Redesigning a minibinder against a DUF2730 family protein from Nitratireductor

Target, the DUF2730 family protein: MDLQPIVPWLSAAALIISLGTSVSTLLTSGAKQNAKKIADLDESSKGLESRVQELETEMRHMPDKDAVHRLELTLKDMSAEIMKIGTSADQSARTTARVEAYLLEQKKSRA

Starting binder: SPPDEKTDKKVLEKILEKLEKALKKIKASDDIKEIIGILKELKAEVEELLKLAKSPRVKKYIRKIIEIIEQMIKVLEPAS

All structures and effects on binding described here were computed predictions, and none was measured.

1. The opening round tried Leu23Val in the binder's first helix, where leucine rested against target Met78. The variant seemed, by prediction, to bind less strongly than the starting design, which stayed as the working design. It could not be placed reliably on the target. Valine is shorter and branches close to the backbone, so it may have reached the methionine poorly.

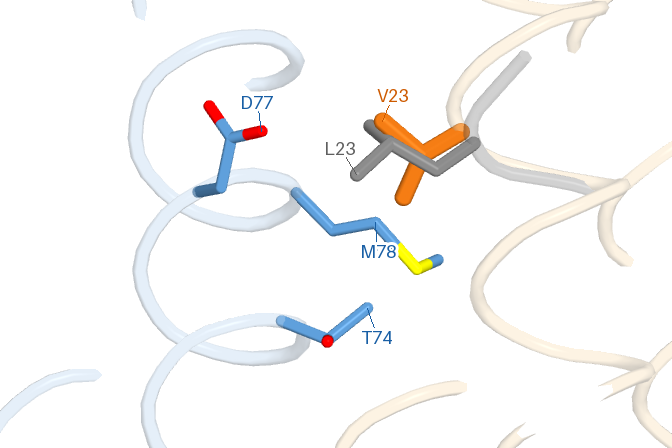
Leu23Val beside target Thr74, Asp77 and Met78, with the old side chain gray, the new one orange and target residues blue. Throughout, dashed lines are the polar contacts of just the one model drawn; the text counts only contacts that most of the models share.

2. Ile26Gln changed a first-helix residue that touched target Ile82. With glutamine swapped in, the design ended up a weaker predicted binder and was dropped. Its position on the target was uncertain; a polar amide was probably a poor substitute for a hydrocarbon side chain beside isoleucine.

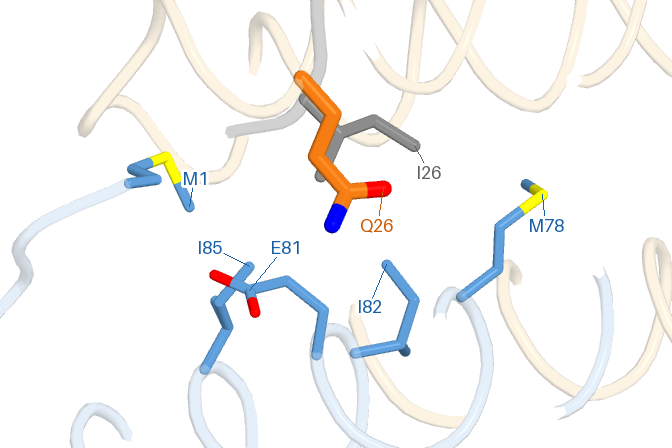
Ile26Gln, laid onto the earlier pose, near target Met78, Glu81, Ile82 and Ile85.

3. Lys9Asp + Glu20Lys + Ile26Thr altered first-helix residues that respectively touched target Asp64, formed a salt bridge with target Arg70 and met target Ile82. The modelled interface bound worse, and the set was discarded. No dependable complex emerged. Both charge reversals risked repulsion and threonine offered less nonpolar surface, but these effects could not be separated.

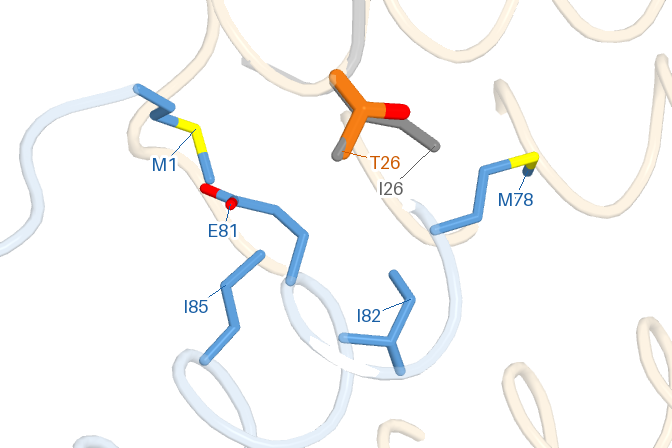
Ile26Thr, laid onto the earlier pose, near target Met78, Glu81, Ile82 and Ile85.

4. Gln71Ala shortened a third-helix residue lying against target Leu48. The replacement probably left the binder holding the target more tightly, according to the prediction, and the variant became the working design. Alanine kept the Leu48 contact, while binder Ile68 gained one with target Leu55. A small, helix-favoring side chain may have let the helices settle together more snugly.

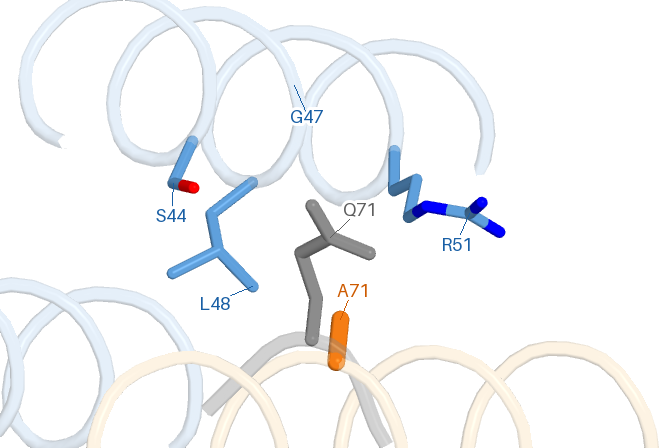
Gln71Ala facing target Ser44, Gly47, Leu48 and Arg51.

5. Lys64Asn replaced a third-helix lysine that touched target Leu55 and formed salt bridges with target Glu54 and Glu58. Predicted binding was on par with that of the working design, so lysine stayed. Asparagine still met Leu55 and hydrogen-bonded to Glu58. Either that bond compensated, or the salt bridges had contributed little, as is common where water competes for the charges.

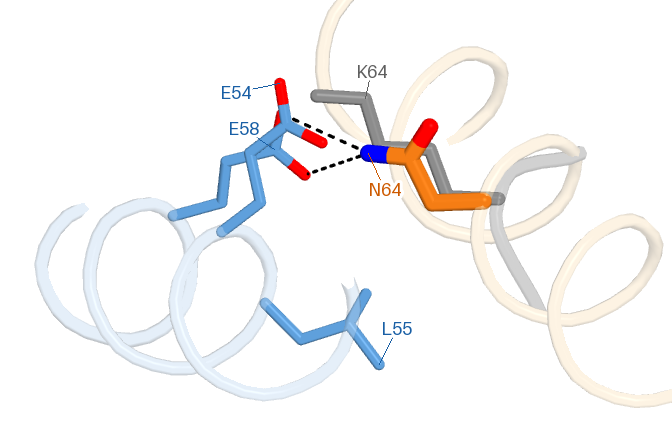
Lys64Asn beside target Glu54, Leu55 and Glu58.

6. Asp8Val + Leu16Tyr + Glu20Asp returned to the first helix. Asp8 had no steady partner, Leu16 lay against target Arg70 and Leu71, and Glu20 paired with that arginine. Recognition of the target was expected to deteriorate, and the set was not kept. Val8 reached target Pro63 and Tyr16 retained leucine's partners, but Asp20 lost the salt bridge and only grazed target Thr74. Binder Lys9 also left target Asp64. The bulkier tyrosine may have shifted the helix, though no single cause was isolated.

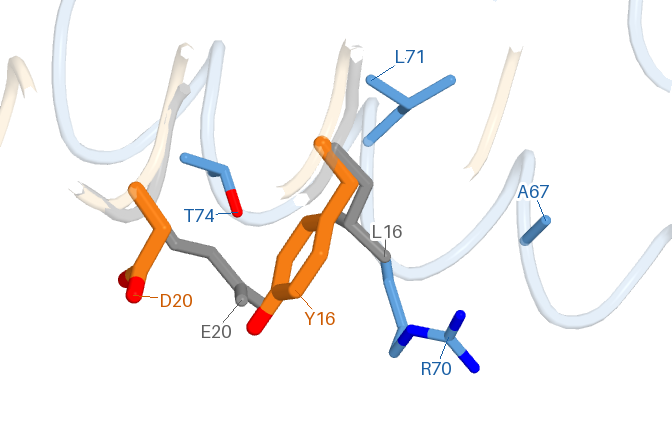
Leu16Tyr + Glu20Asp near target Ala67, Arg70, Leu71 and Thr74.

7. Leu23Pro + Leu76Tyr replaced a first-helix leucine touching target Asp77 and Met78 and a third-helix leucine touching target Ile82 and Ile85. The modelled variant seemed to bind far less strongly than the working design and was set aside. Its placement was unreliable. Proline lacks the backbone hydrogen that a helix needs, and tyrosine could have crowded the isoleucines; either might have been responsible.

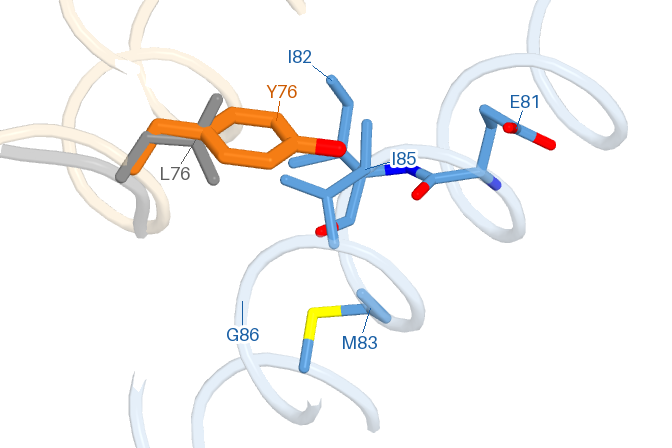
Leu76Tyr, laid onto the earlier pose, near target Glu81, Ile82, Ile85 and Gly86.

8. The next round combined Leu16Ile + Lys60Trp + Met72Ser. Leu16 met target Arg70 and Leu71, while in the third helix Lys60 brushed target Glu58 and Met72 lay against target Met78, Ser79 and Ile82. Swapping these in gave a much weaker predicted binder, which was dropped. No trustworthy arrangement was found. Shrinking methionine to serine plausibly left a hole in the nonpolar interface, although the other replacements may also have hurt.

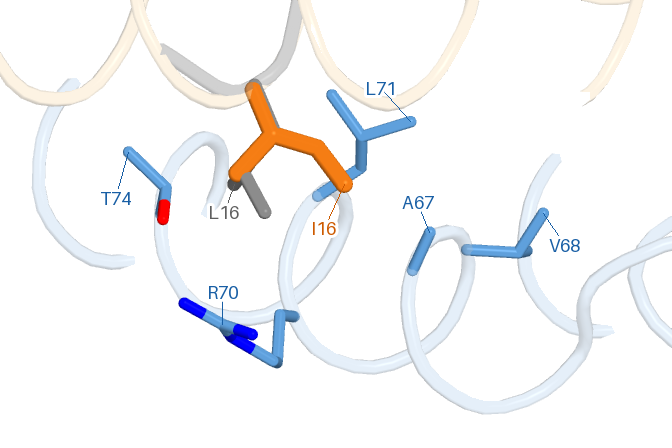
Leu16Ile, laid onto the earlier pose, near target Ala67, Arg70, Leu71 and Thr74.

9. Glu20Val removed the first-helix acid that paired with target Arg70. The computed interface bound essentially no differently, and the working design was unchanged. Valine made only glancing contact with target Thr74, and binder Lys64 lost its salt bridge to target Glu54. The Arg70 pairing thus appeared dispensable, so its loss alone was unlikely to explain rounds 3 and 6.

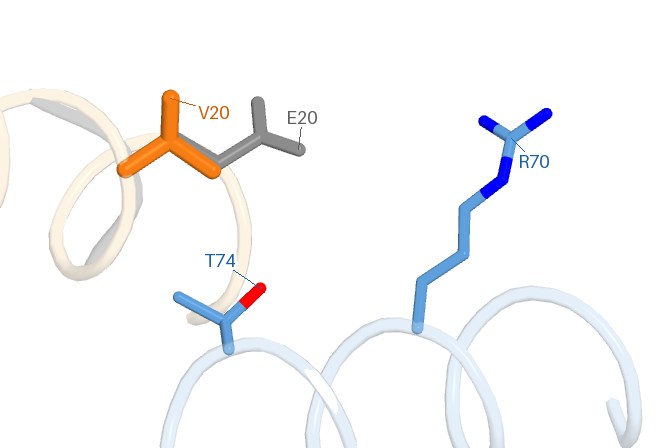
Glu20Val near target Arg70 and Thr74.

10. Tyr61Arg changed a third-helix aromatic residue nestled against target Leu55, Met62 and Val68. The prediction was that this left the binder holding the target far less tightly, and tyrosine was retained. The complex became poorly defined. Arginine probably failed to replace the ring's broad surface and brought a charge into a hydrophobic patch.

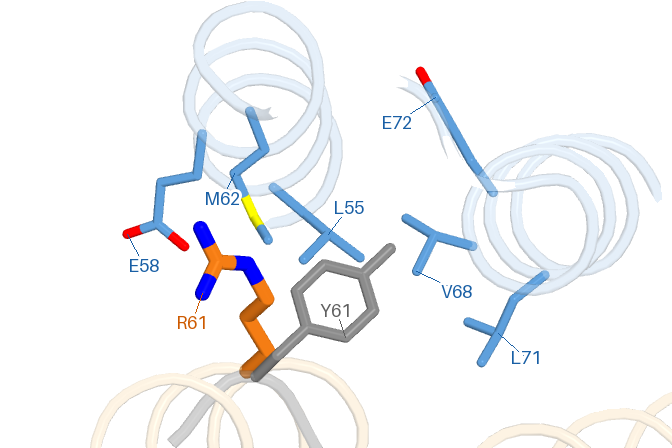
Tyr61Arg among target Leu55, Glu58, Met62, Val68 and Leu71.

11. Leu23Val was tried again, now alongside Ala71, with the leucine touching target Asp77 and Met78. Predicted binding was far worse than that of the working design, and leucine stayed. As in round 1, there was no reliable fit, suggesting that valine's short, early-branching shape was unsuitable in either background.

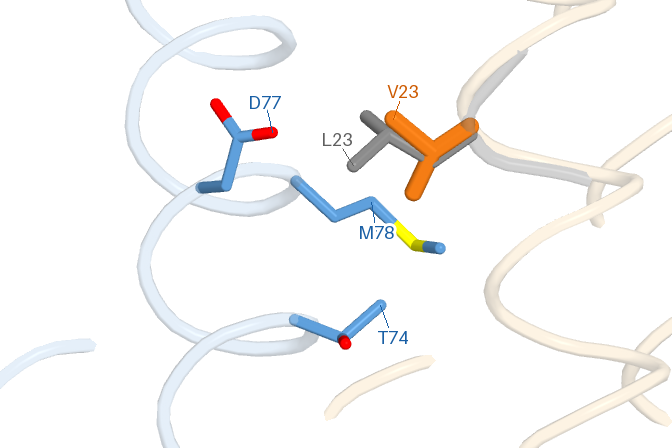
Leu23Val beside target Thr74, Asp77 and Met78.

12. Lys9Arg + Glu20Lys + Leu76Val altered the binder's contacts with target Asp64, with Arg70, and with Ile82 and Ile85, respectively. Recognition was expected to deteriorate sharply, and none was carried forward. The binder's position could not be established. Lys20 may have repelled Arg70, or valine may have fallen short of the isoleucines, but the combination left this unresolved.

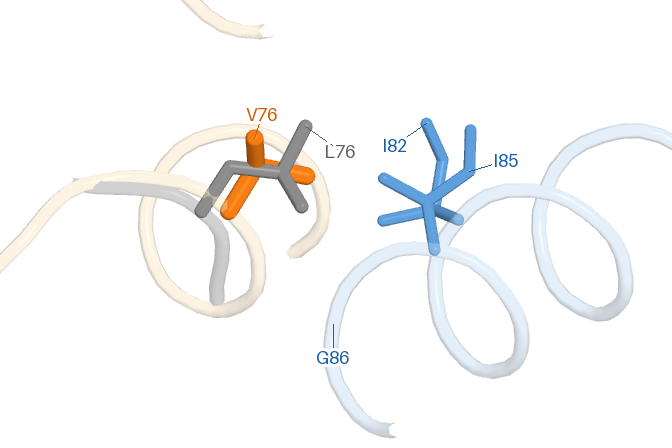
Leu76Val, laid onto the earlier pose, near target Ile82, Ile85 and Gly86.

13. Tyr61Phe + Pro78Ala removed the hydroxyl from the ring touching target Leu55, Met62 and Val68, and replaced a proline near the third helix's end that had no steady partner. In the model, this variant seemed to bind more strongly, and it became the working design. Phe61 kept tyrosine's partners and added target Glu58 and Met59, while Ala78 met target Asp40 and Leu41. Binder Met72 and Val75 reached target Leu48, and Val75 also reached Ser44. Binder Glu13 moved away from the like-charged target Asp64, although binder Leu19 and Leu42 lost touch with target Leu71 and Met78, respectively. A more hydrophobic ring and a more regular helix end could both have helped.

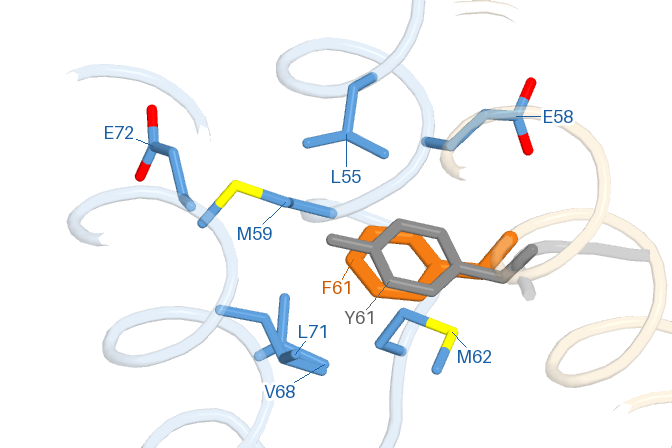
Tyr61Phe among target Leu55, Glu58, Met59, Met62 and Val68.

14. Leu12Glu put an acid into the first helix where leucine had rested on target Leu71. With this swap, the design ended up a far weaker predicted binder and was discarded. No convincing complex was obtained. Burying a carboxylate against leucine is costly, which was the likely reason.

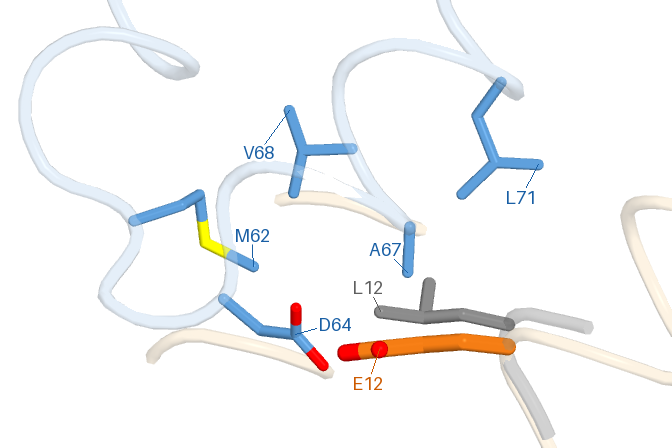
Leu12Glu near target Met62, Asp64, Ala67, Val68 and Leu71.

15. Ala79Ser added a hydroxyl at the end of the third helix, opposite target Gly86. The modelled interface bound much as before, so alanine was kept. Serine preserved the contact, suggesting that this peripheral spot accepted either small side chain.

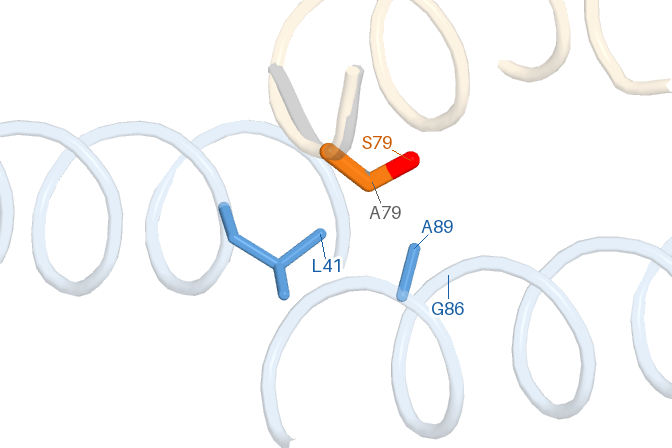
Ala79Ser near target Leu41, Gly86 and Ala89.

16. Val58Thr changed a third-helix residue touching Met62, in a loop of the target. The replacement probably left the binder gripping more tightly, as computed, and the variant became the working design. Threonine, similar to valine in shape, kept the same partner and gained no other, so the contacts did not explain the improvement.

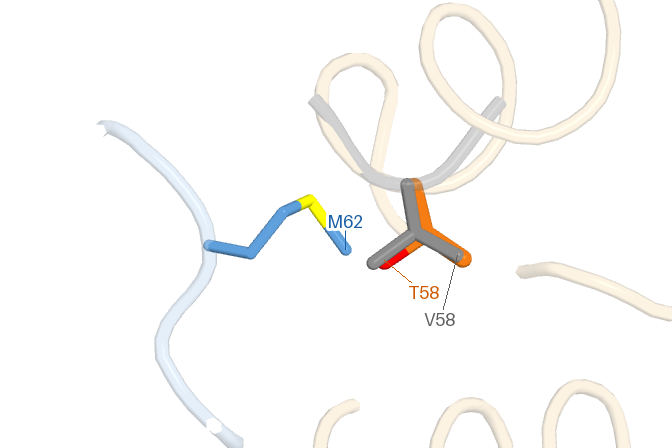
Val58Thr beside target Met62.

17. Lys27Gln + Ala71Ser replaced a first-helix lysine that formed a salt bridge with target Asp77 and touched Glu81, along with the alanine against target Leu48. Predicted binding was far worse than that of the working design, and the pair was dropped. The Glu81 and Leu48 contacts survived, but the salt bridge vanished, binder Ile26 left target Ile82, and binder Ala79 left target Gly86. Losing the charge pair or placing a hydroxyl against leucine could each have loosened the fit.

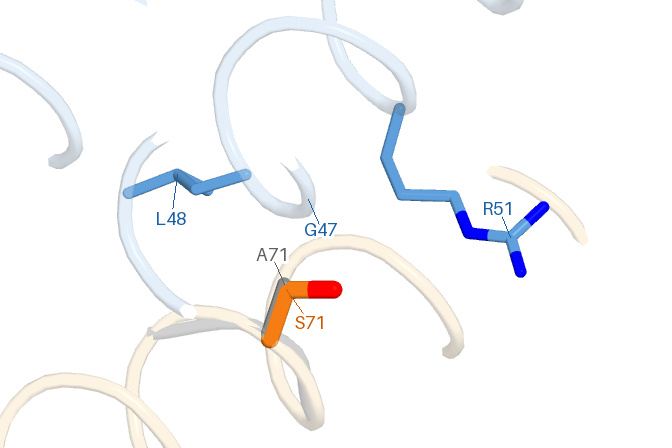
Ala71Ser facing target Gly47, Leu48 and Arg51.

18. Glu20Gln neutralized a first-helix residue that by now only skimmed target Thr74. Recognition was expected to continue largely unaltered, and glutamate stayed. Glutamine made the same faint contact, supporting the inference from round 9 that this position needed no negative charge.

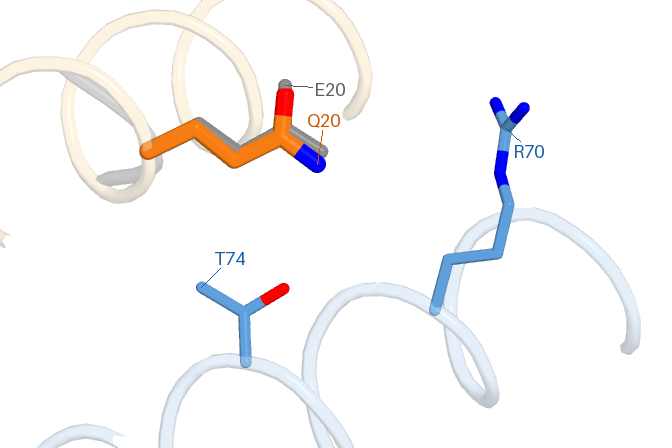
Glu20Gln near target Arg70 and Thr74.

19. Glu13Asp + Leu23Asn + Ile68Leu spanned the first and third helices. Glu13 had no steady partner, Leu23 touched target Asp77 and Met78, and Ile68 lay against target Arg51, Val52, Leu55 and Leu75. The variant seemed to bind more strongly in the prediction and became the working design. Asp13 brushed target Ala67, Asn23 hydrogen-bonded to Asp77 while still meeting Met78, and Leu68 kept isoleucine's partners except Leu55. Binder Ala71 reached target Arg51, and Ala79 formed a backbone hydrogen bond with target Lys37. Binder Lys9, Ile26 and Thr58 lost their contacts with target Asp64, Ile82 and Met62, respectively. Unlike valine, asparagine branches where leucine does, and may have preserved its reach while adding a polar bond. Credit nevertheless belonged to the set as a whole.

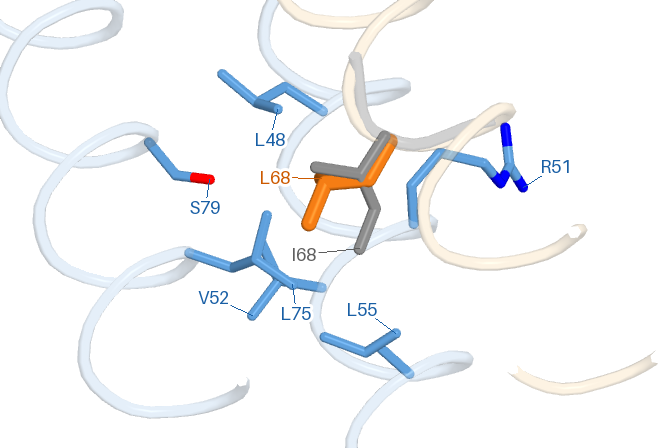
Ile68Leu among target Leu48, Arg51, Val52, Leu55 and Leu75.

The best design came from round 19 and carried Glu13Asp + Leu23Asn + Val58Thr + Tyr61Phe + Ile68Leu + Gln71Ala + Pro78Ala. Its interface was modelled with confidence, and it was predicted to bind far better than the starting design.

Its sequence: SPPDEKTDKKVLDKILEKLEKANKKIKASDDIKEIIGILKELKAEVEELLKLAKSPRTKKFIRKIIELIEAMIKVLEAAS

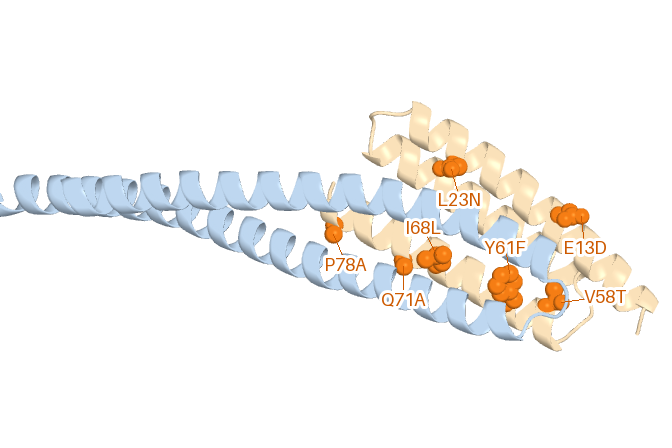
The whole final complex, with the target pale blue, the binder pale orange and side chains that differ from the start as orange spheres.

Overall, the predictions favored nonpolar side chains covering the target's hydrophobic helical surfaces. In the binder's first helix, Leu12, Ile15 and Leu16 covered target Leu71, and Leu19 met target Leu75 and Met78. In its third helix, an uncharged aromatic ring at position 61 suited target Leu55, Met59, Met62 and Val68. Binder Ile65, Leu68, Met72, Val75 and Leu76 continued the nonpolar surface over target Leu48, Val52, Leu75, Met78, Ile82 and Ile85. Alanine was favored over glutamine at binder position 71, and alanine at 78 was part of an improved combination.

Polar groups fitted best beside the target's charged residues. The best design placed Asn23 and Lys27 at target Asp77, and Lys60 and Lys64 at target Glu58 and Glu54, although asparagine served about as well at 64. Binder position 20 tolerated valine or glutamine, position 79 tolerated serine, and threonine was preferred to valine at 58 for no evident reason.

The predictions argued most clearly against glutamate at binder position 12, arginine at 61, valine at 23 and glutamine at 26. With less certainty, because the replacements were tried only in combination, they also discouraged proline within the first helix, lysine facing target Arg70, shrinking Met72, resizing Leu76, and neutralizing Lys27 while putting serine at 71.